Mutating a nanobody against a DUF1653 domain-containing protein

Target, a DUF1653 domain-containing protein from Pseudomonadota: MLSNVPAASAESTPEIEAFRPGVYRHYKGNCYLALGIARADETNEPVVVYTRLYPREGLPMSTRLLRIWNEPVMTESGPVPRFTYIGHTTPAA

Starting binder, a 120-residue nanobody (VHH): QVQLQESGGGLVQPGGSLRLSCAASGSISLIFWMGWYRQAPGKQREQVATILRSGRIVYADSVKGRFTISRDNAKNTVYLQMNSLKPEDTAVYYCNARVALRSGPRENSWGQGTQVTVSS

Computed backbone of the complex, before any changes:
Amino acid sequence: MLSNVPAASAESTPEIEAFRPGVYRHYKGNCYLALGIARADETNEPVVVYTRLYPREGLPMSTRLLRIWNEPVMTESGPVPRFTYIGHTTPAA
Amino acid sequence: QVQLQESGGGLVQPGGSLRLSCAASGSISLIFWMGWYRQAPGKQREQVATILRSGRIVYADSVKGRFTISRDNAKNTVYLQMNSLKPEDTAVYYCNARVALRSGPRENSWGQGTQVTVSS
Repeated sequence: MLSNVPAASAESTPEIEAFRPGVYRHYKGNCYLALGIARADETNEPVVVYTRLYPREGLPMSTRLLRIWNEPVMTESGPVPRFTYIGHTTPAA
Repeated sequence: QVQLQESGGGLVQPGGSLRLSCAASGSISLIFWMGWYRQAPGKQREQVATILRSGRIVYADSVKGRFTISRDNAKNTVYLQMNSLKPEDTAVYYCNARVALRSGPRENSWGQGTQVTVSS
């Protein structure tokens, strides 16, 4: 059992391999473009780099830990994806 | 592409026990969470128990202390041990999983359901 698996590793995990850049819908309804995964220098953890696709003041680009990106939001009706891929980016060749 | 196979439902008297199983198969890259929902006639489907990839578990308040969810990662299988069953637990129980496929989109998959009936 690996109770001490380093959470800070950014390399070659199933979560990184399963990630797809593109348009996502947040569970509250707004859409975001996920550009890709970066390594956070301070922690060596993978983060999703994304930008909102709706108008709002302030910086439009954000990061979020990949682990949290993939976690459900627990509601009274059960788990819902925090982000759902909807695939509206230009297809990669 | 993902199939969820449920088993273990049946008829039981109040106070009895049942154990449900759900095995996931197919072209799965990883499972983000698995769990159980139930739907009684005339009611909306409700969450019962969920186990996340991290191992964190969330139960509905109505089943806490009576139901236990567990997982066998080698078999991609979750279990629901249901103890101290009450007539209000009568419902069709559905397995649910959110998965990343080896090739293709993520899926939120459902089993066909298994009937649990608690009556005297």

The site spans helical target residues (P14, E15, E17, A18, N70), strand residues (Y24, P72, M74, P79, V80, P81, Y85) and loop residues (F19, R20, E71, S77, G78). All structures and binding effects described here are computed, and none has been measured.

Numbering runs sequentially along each chain and follows no antibody scheme. Mutations are always in the binder, and CDR1 to CDR3 are its variable loops. Each mutant is made from, and compared with, the best design so far, called the template.

1. With L52→Y, the binder is predicted to bind the target far less readily. In the template, L52 of CDR2 rests against the target's P72; the mutant cannot be placed reliably on the target. Tyrosine can stack well on proline, but it needs more room than leucine and probably does not find it here. The starting design remains the template.

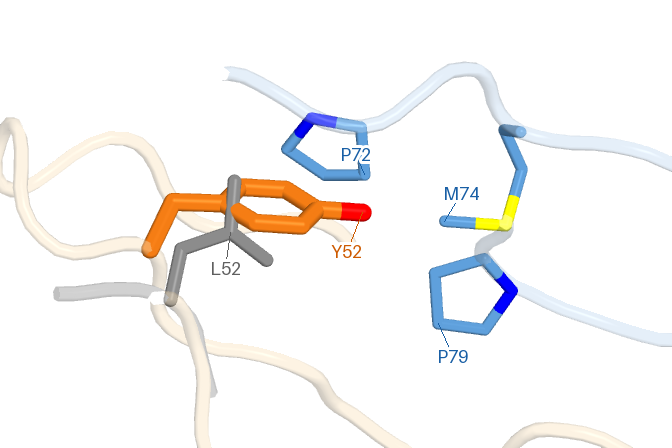
L52→Y beside target P72, M74 and P79, with the old side chain gray, the new one orange and target residues blue, as in all the close-ups. Each close-up shows one of several predicted models, with close polar atoms joined by dashes; a bond that most other predictions lack is treated as absent in the text.

2. The W33→V mutant should bind much less avidly than the template. W33, in CDR1, covers the target's P72, P79, V80 and P81, a nonpolar patch suited to a broad, flat indole ring. With valine, no dependable complex emerges. Valine is hydrophobic too, but presumably too short to span the patch. The template is kept.

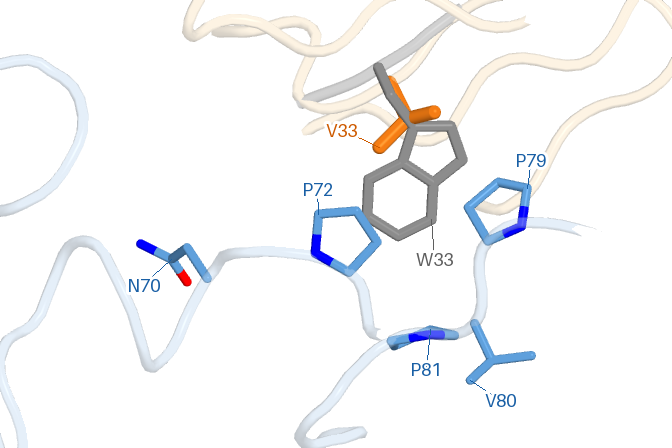
W33→V laid onto the template's pose, with target N70, P72, P79, V80 and P81.

3. Against the template, W33→F + R56→M likely loses heavily on binding. Phenylalanine offers a smaller ring to the target's proline patch, while methionine removes a CDR2 charge that only grazes target M74. The docking becomes uncertain. W33 has much more contact to lose and is the likelier cause, though the pair does not prove it. Neither mutation is retained.

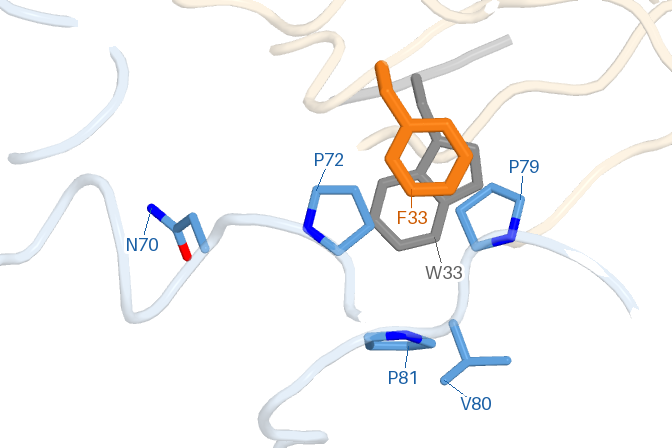
W33→F near target N70, P72, P79, V80 and P81.

4. Carrying T50→K + L52→F + R98→Q, the binder is expected to bind far less readily. Each original residue lies against a target proline: T50 and L52 of CDR2 against P79 and P72, and R98 of CDR3 against P81. No convincing arrangement replaces these contacts. A charge beside a nonpolar surface, a bulkier ring and a shorter side chain could each do harm. All three are discarded.

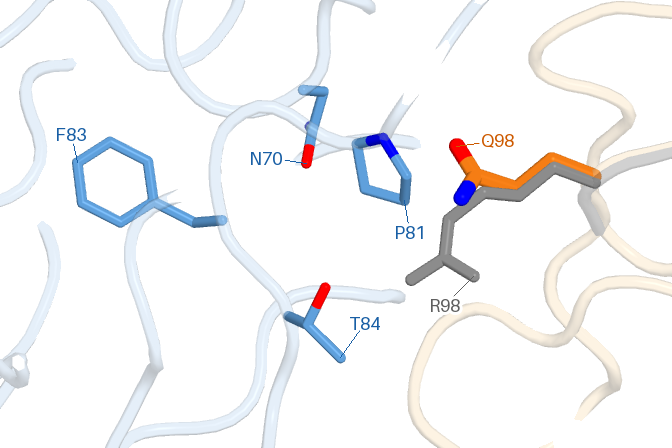
R98→Q superimposed on the template's pose, with target N70, P81, F83 and T84.

5. The R56→Y mutant should bind less avidly than the template. The arginine's slight touch on target M74 is lost, and tyrosine makes no lasting contact of its own. Binder R53 settles against target E15, with which it already pairs by charge, but this does not compensate. These small shifts do not explain the decline, and the template stands.

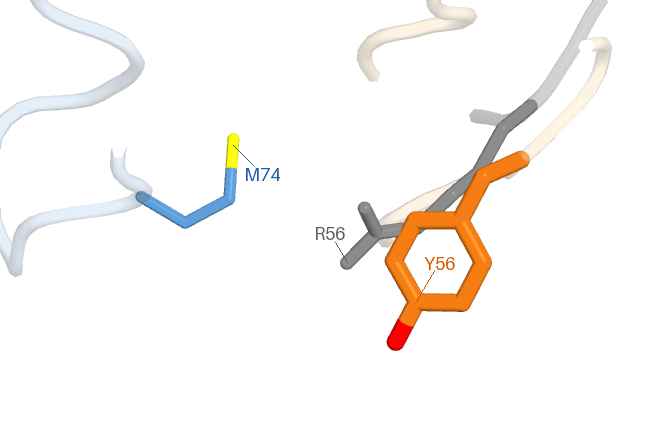
R56→Y with target M74.

6. Relative to the template, L30→Y + F32→T + L52→Y likely loses by a wide margin on binding. In CDR1, L30 lies against the target's P14 and E15, and F32 against its N70. Both change size, and the mutant's placement is unreliable. Since L52→Y alone gives a similarly large predicted loss, little can be learned about the other two mutations. None is carried forward.

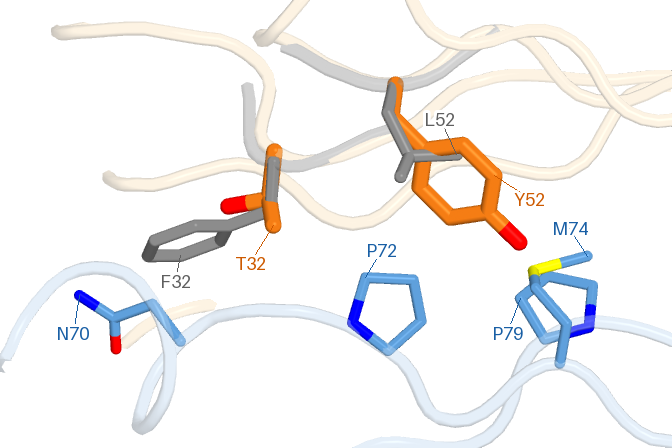
L52→Y and F32→T laid onto the template's pose, with target N70, P72, M74 and P79.

7. With W33→K, the binder is predicted to bind much less readily. A flexible, charged chain replaces the ring that covers target P72, P79, V80 and P81, and the model finds no trustworthy docking. Those target side chains offer lysine no charge partner. Together with the valine result, this suggests that the patch needs a broad nonpolar face. W33 stays.

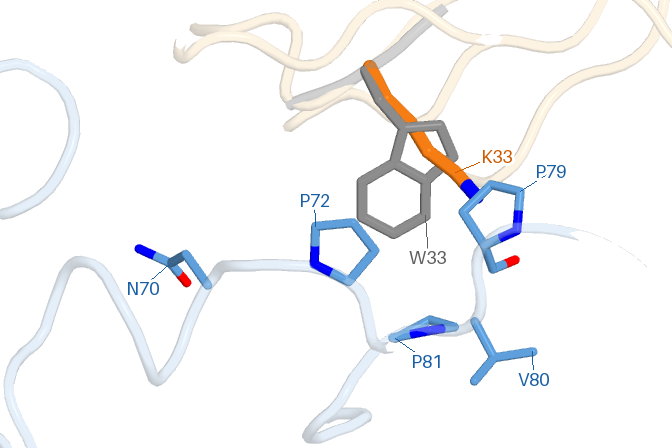
W33→K superimposed on the template's pose, with target N70, P72, P79, V80 and P81.

8. The R98→V + A100→I mutant should bind less avidly than the template. In CDR3, R98 leans on the target's P81 and A100 just reaches its A18; the mutant's position is uncertain. Valine may be too short to replace arginine's long stem, or isoleucine may crowd the helix. The two effects cannot be separated, and both mutations are dropped.

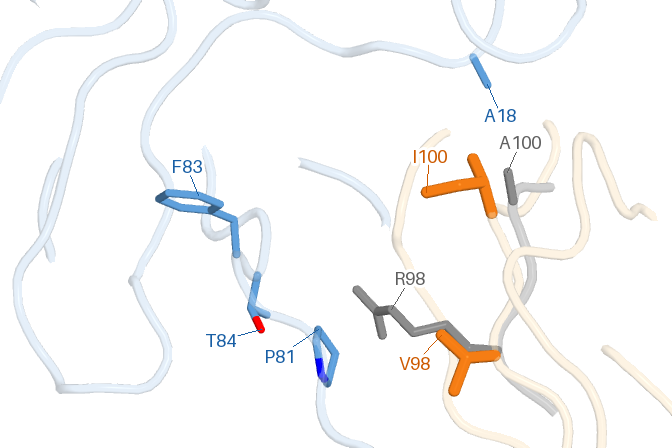
R98→V and A100→I with target A18, P81, F83 and T84.

9. Against the template, F32→R + R98→T likely loses badly on binding. The ring beside target N70 becomes a charged chain, the long side chain beside target P81 becomes a short one, and no well-defined complex results. Every mutant that shortens R98 has a predicted loss, but each carries another mutation, so its role remains unproven. The template is unchanged.

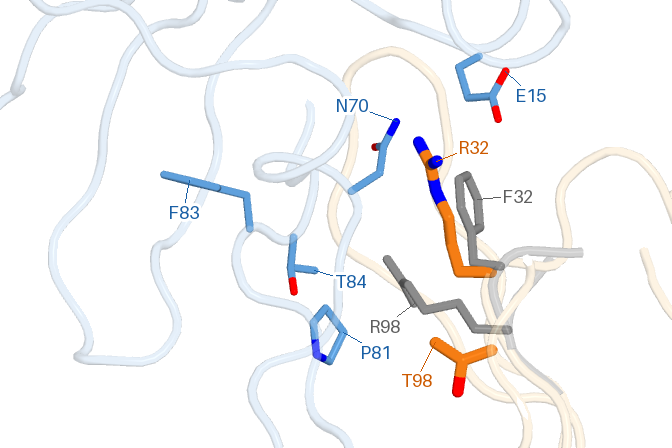
R98→T and F32→R laid onto the template's pose, with target E15, N70, P81, F83 and T84.

10. Carrying F32→Y + V58→Y, the binder is expected to bind more readily. Y32 keeps the contact with target N70, and Y58, in CDR2, keeps the one with target M74. Binder R53 also closes against target E15, while W33 slips off target V80. A hydroxyl may suit the polar surroundings of asparagine, and aromatic rings often pair well with methionine; either could supply the gain. This mutant becomes the template.

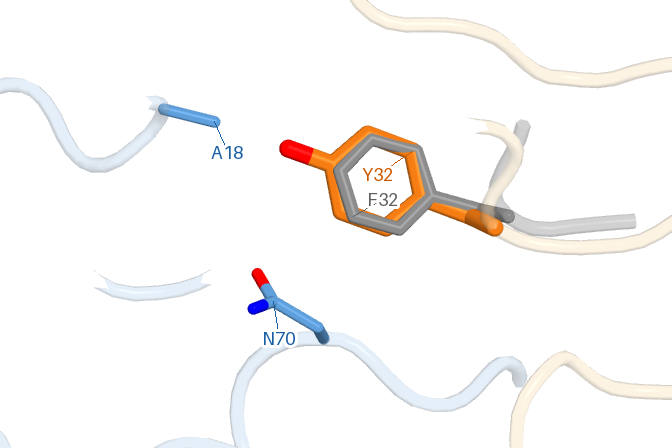
F32→Y beside target A18 and N70.

11. The R56→K + R106→G mutant should bind about as avidly as the template. In this template, R56 only brushes target E71, and R106 of CDR3 lightly meets target A18, F19, Y24 and N70. Neither replacement holds a contact, while binder W33 regains target V80. Both arginines seem to contribute little at this stage. With no predicted gain, the template is kept.

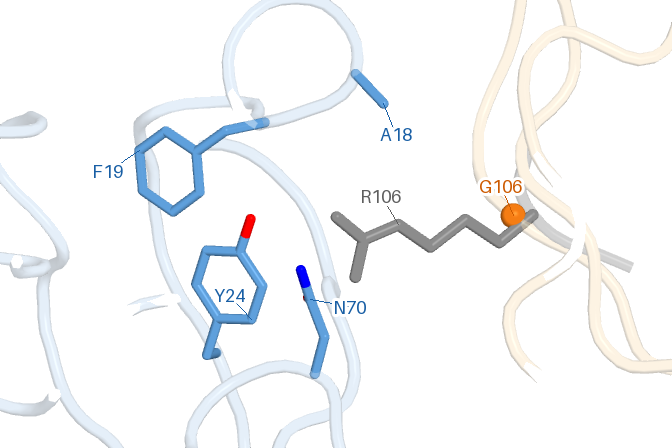
R106→G with target A18, F19, Y24 and N70.

12. Compared with the template, Y32→R + W33→F likely loses heavily on binding. Y32 had rested on the target's N70, and W33 on its P72, P79 and P81; the mutant has no reliable placement. Both new residues also appear in earlier mutants with large predicted losses, though never alone. Disturbing these neighboring rings plausibly undermines the center of the interface, and both are left as they were.

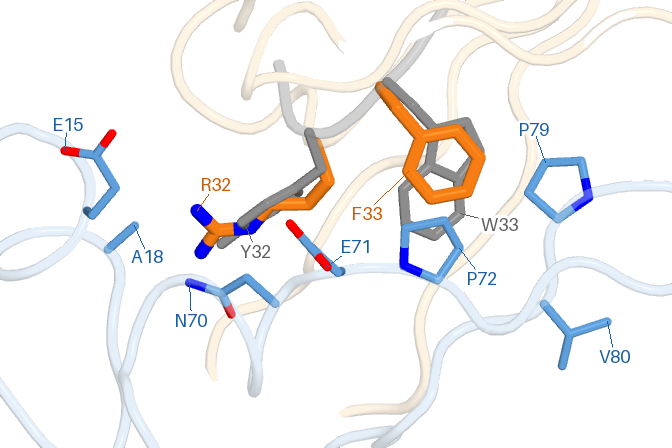
W33→F and Y32→R superimposed on the template's pose, with target E15, A18, N70, E71, P72, P79 and V80.

13. With L30→V + L52→G, the binder is predicted to bind about as before. V30 meets target P14 and E15, where leucine here met only E15. G52 gives up leucine's close fit against target E71 and P72 and merely skims P72 and M74. Meanwhile binder W33 reaches target V80, and framework Q47 hydrogen-bonds to the backbone of target T75 and E76. These additions may offset the lost packing, so position 52 seems to tolerate shrinking better than enlargement. The template stays.

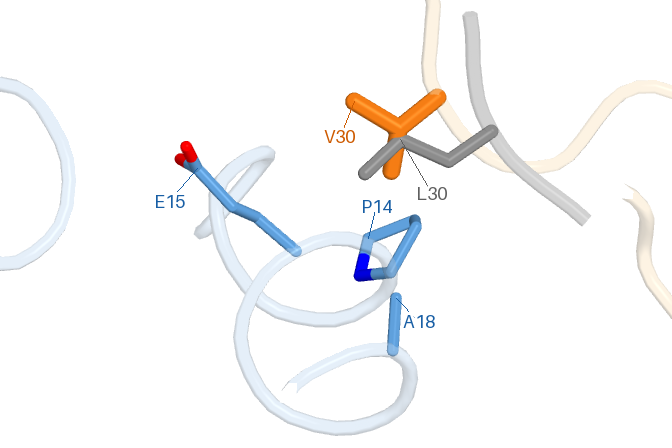
L30→V near target P14, E15 and A18.

14. The P105→D mutant should bind more avidly than the template. Neither residue at this CDR3 position makes a persistent contact with the target, and the only addition is binder W33 against target V80. The contacts do not account for the gain, although removing proline's backbone constraint may let the loop settle differently. This mutant is the new template.

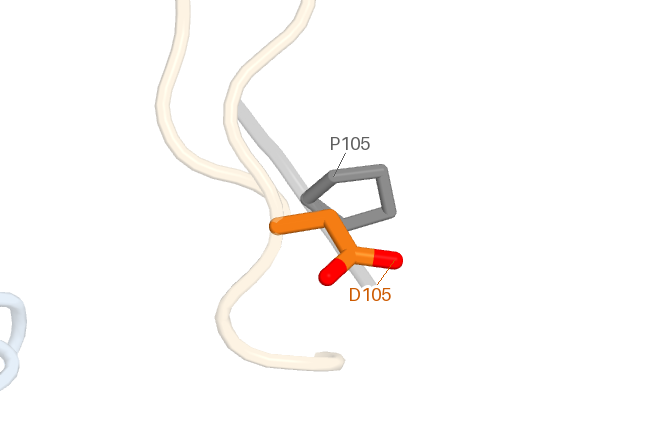
P105→D, with no target residue close enough to be drawn.

15. Against the template, L30→S + T50→S likely loses by a wide margin on binding. L30 now lies along target P14, E15 and A18, whereas T50 only grazes target M74 and P79. With two serines, the docking is uncertain. Since valine is tolerated at position 30 in mutant 13, lost nonpolar surface there is a reasonable suspect, but T50→S may share the blame. Both are discarded.

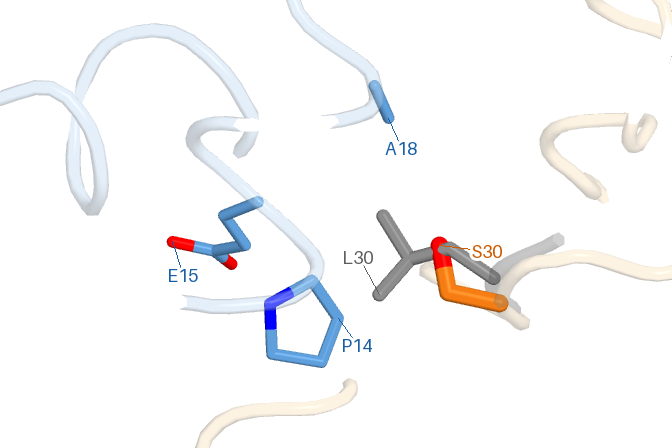
L30→S laid onto the template's pose, with target P14, E15 and A18.

16. Carrying L30→M + L52→N + S54→T, the binder is expected to bind far less readily. The mutations alter the leucine on target P14, E15 and A18, the leucine on target P72, and a CDR2 serine at the fringe of target E71. No credible complex is found. Asparagine may bury polar atoms against the proline, a cost glycine avoids, but no single mutation can be held responsible. The template is retained.

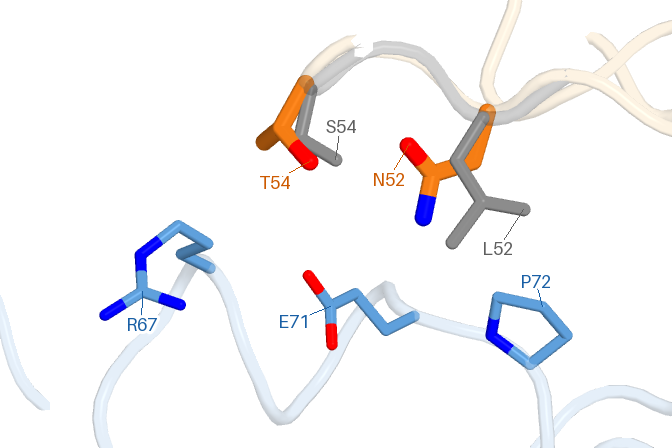
L52→N and S54→T superimposed on the template's pose, with target R67, E71 and P72.

17. The S103→N mutant should bind much as the template does. Neither side chain at this CDR3 position stays in contact with the target. Exchanging small polar residues away from the contact surface probably changes little, and the template keeps S103.

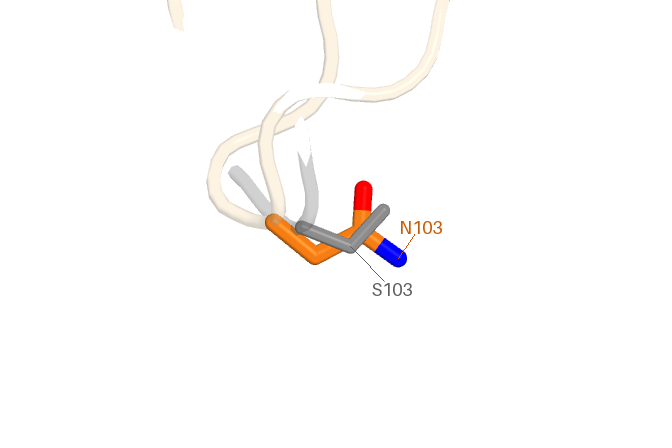
S103→N, with no target residue near enough to be shown.

18. Against the template, S29→L + M34→E + I57→M likely wins on binding. In CDR1, S29 scarcely reaches target A18, whereas L29 lies against P14, E17 and A18 of the target helix. Positions 34 and 57 make no sustained target contact before or after. Binder R53 loses both its packing and its salt bridge with target E15. Leucine's added nonpolar contact is the most visible explanation, although indirect effects of the other two mutations cannot be excluded. All three are kept.

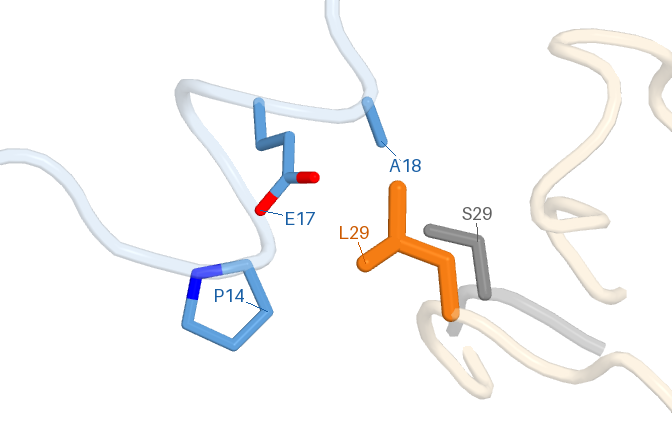
S29→L beside target P14, E17 and A18.

Mutant 18 is the best design overall. It carries S29→L + F32→Y + M34→E + I57→M + V58→Y + P105→D and is predicted to bind far better than the starting design, with moderate confidence in the modelled interface.

Final sequence: QVQLQESGGGLVQPGGSLRLSCAASGSILLIYWEGWYRQAPGKQREQVATILRSGRMYYADSVKGRFTISRDNAKNTVYLQMNSLKPEDTAVYYCNARVALRSGDRENSWGQGTQVTVSS

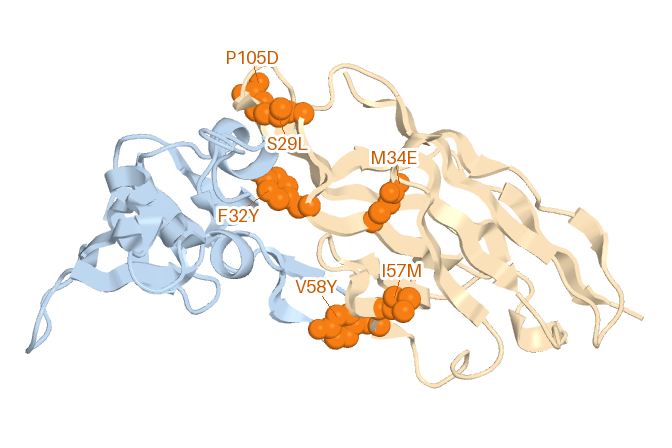
The whole final complex, with the target pale blue, the binder pale orange and side chains that differ from the start shown as orange spheres.

For this target, the predictions favor a largely nonpolar interface built around binder W33, whose broad ring covers target P72, P79, V80 and P81. Around it, binder T50 meets target P79, L52 meets target P72 and Q47 meets target G78. Tyrosines at binder positions 32 and 58, against target N70 and M74, are favored as a pair. Along the target helix from P14 to A18, the predictions favor aliphatic side chains: leucine at binder position 29, and leucine or possibly valine at 30.

The final model also has a polar edge at target R20, which forms a salt bridge with binder D105 and a hydrogen bond with the backbone of binder G104. Binder R106 hydrogen-bonds to the backbone of target A18 and lies against target R20 despite their like charges. An acidic residue at 105 therefore suits this model, although its predicted benefit appears before the salt bridge does. The bridge from binder R53 to target E15 seems dispensable.

The predictions most clearly disfavor replacing binder W33 or putting tyrosine at 52, and they also disfavor tyrosine at 56. On weaker evidence, drawn only from combined mutations, they argue against serine at 30, arginine at 32, phenylalanine or asparagine at 52, and shorter side chains at 98.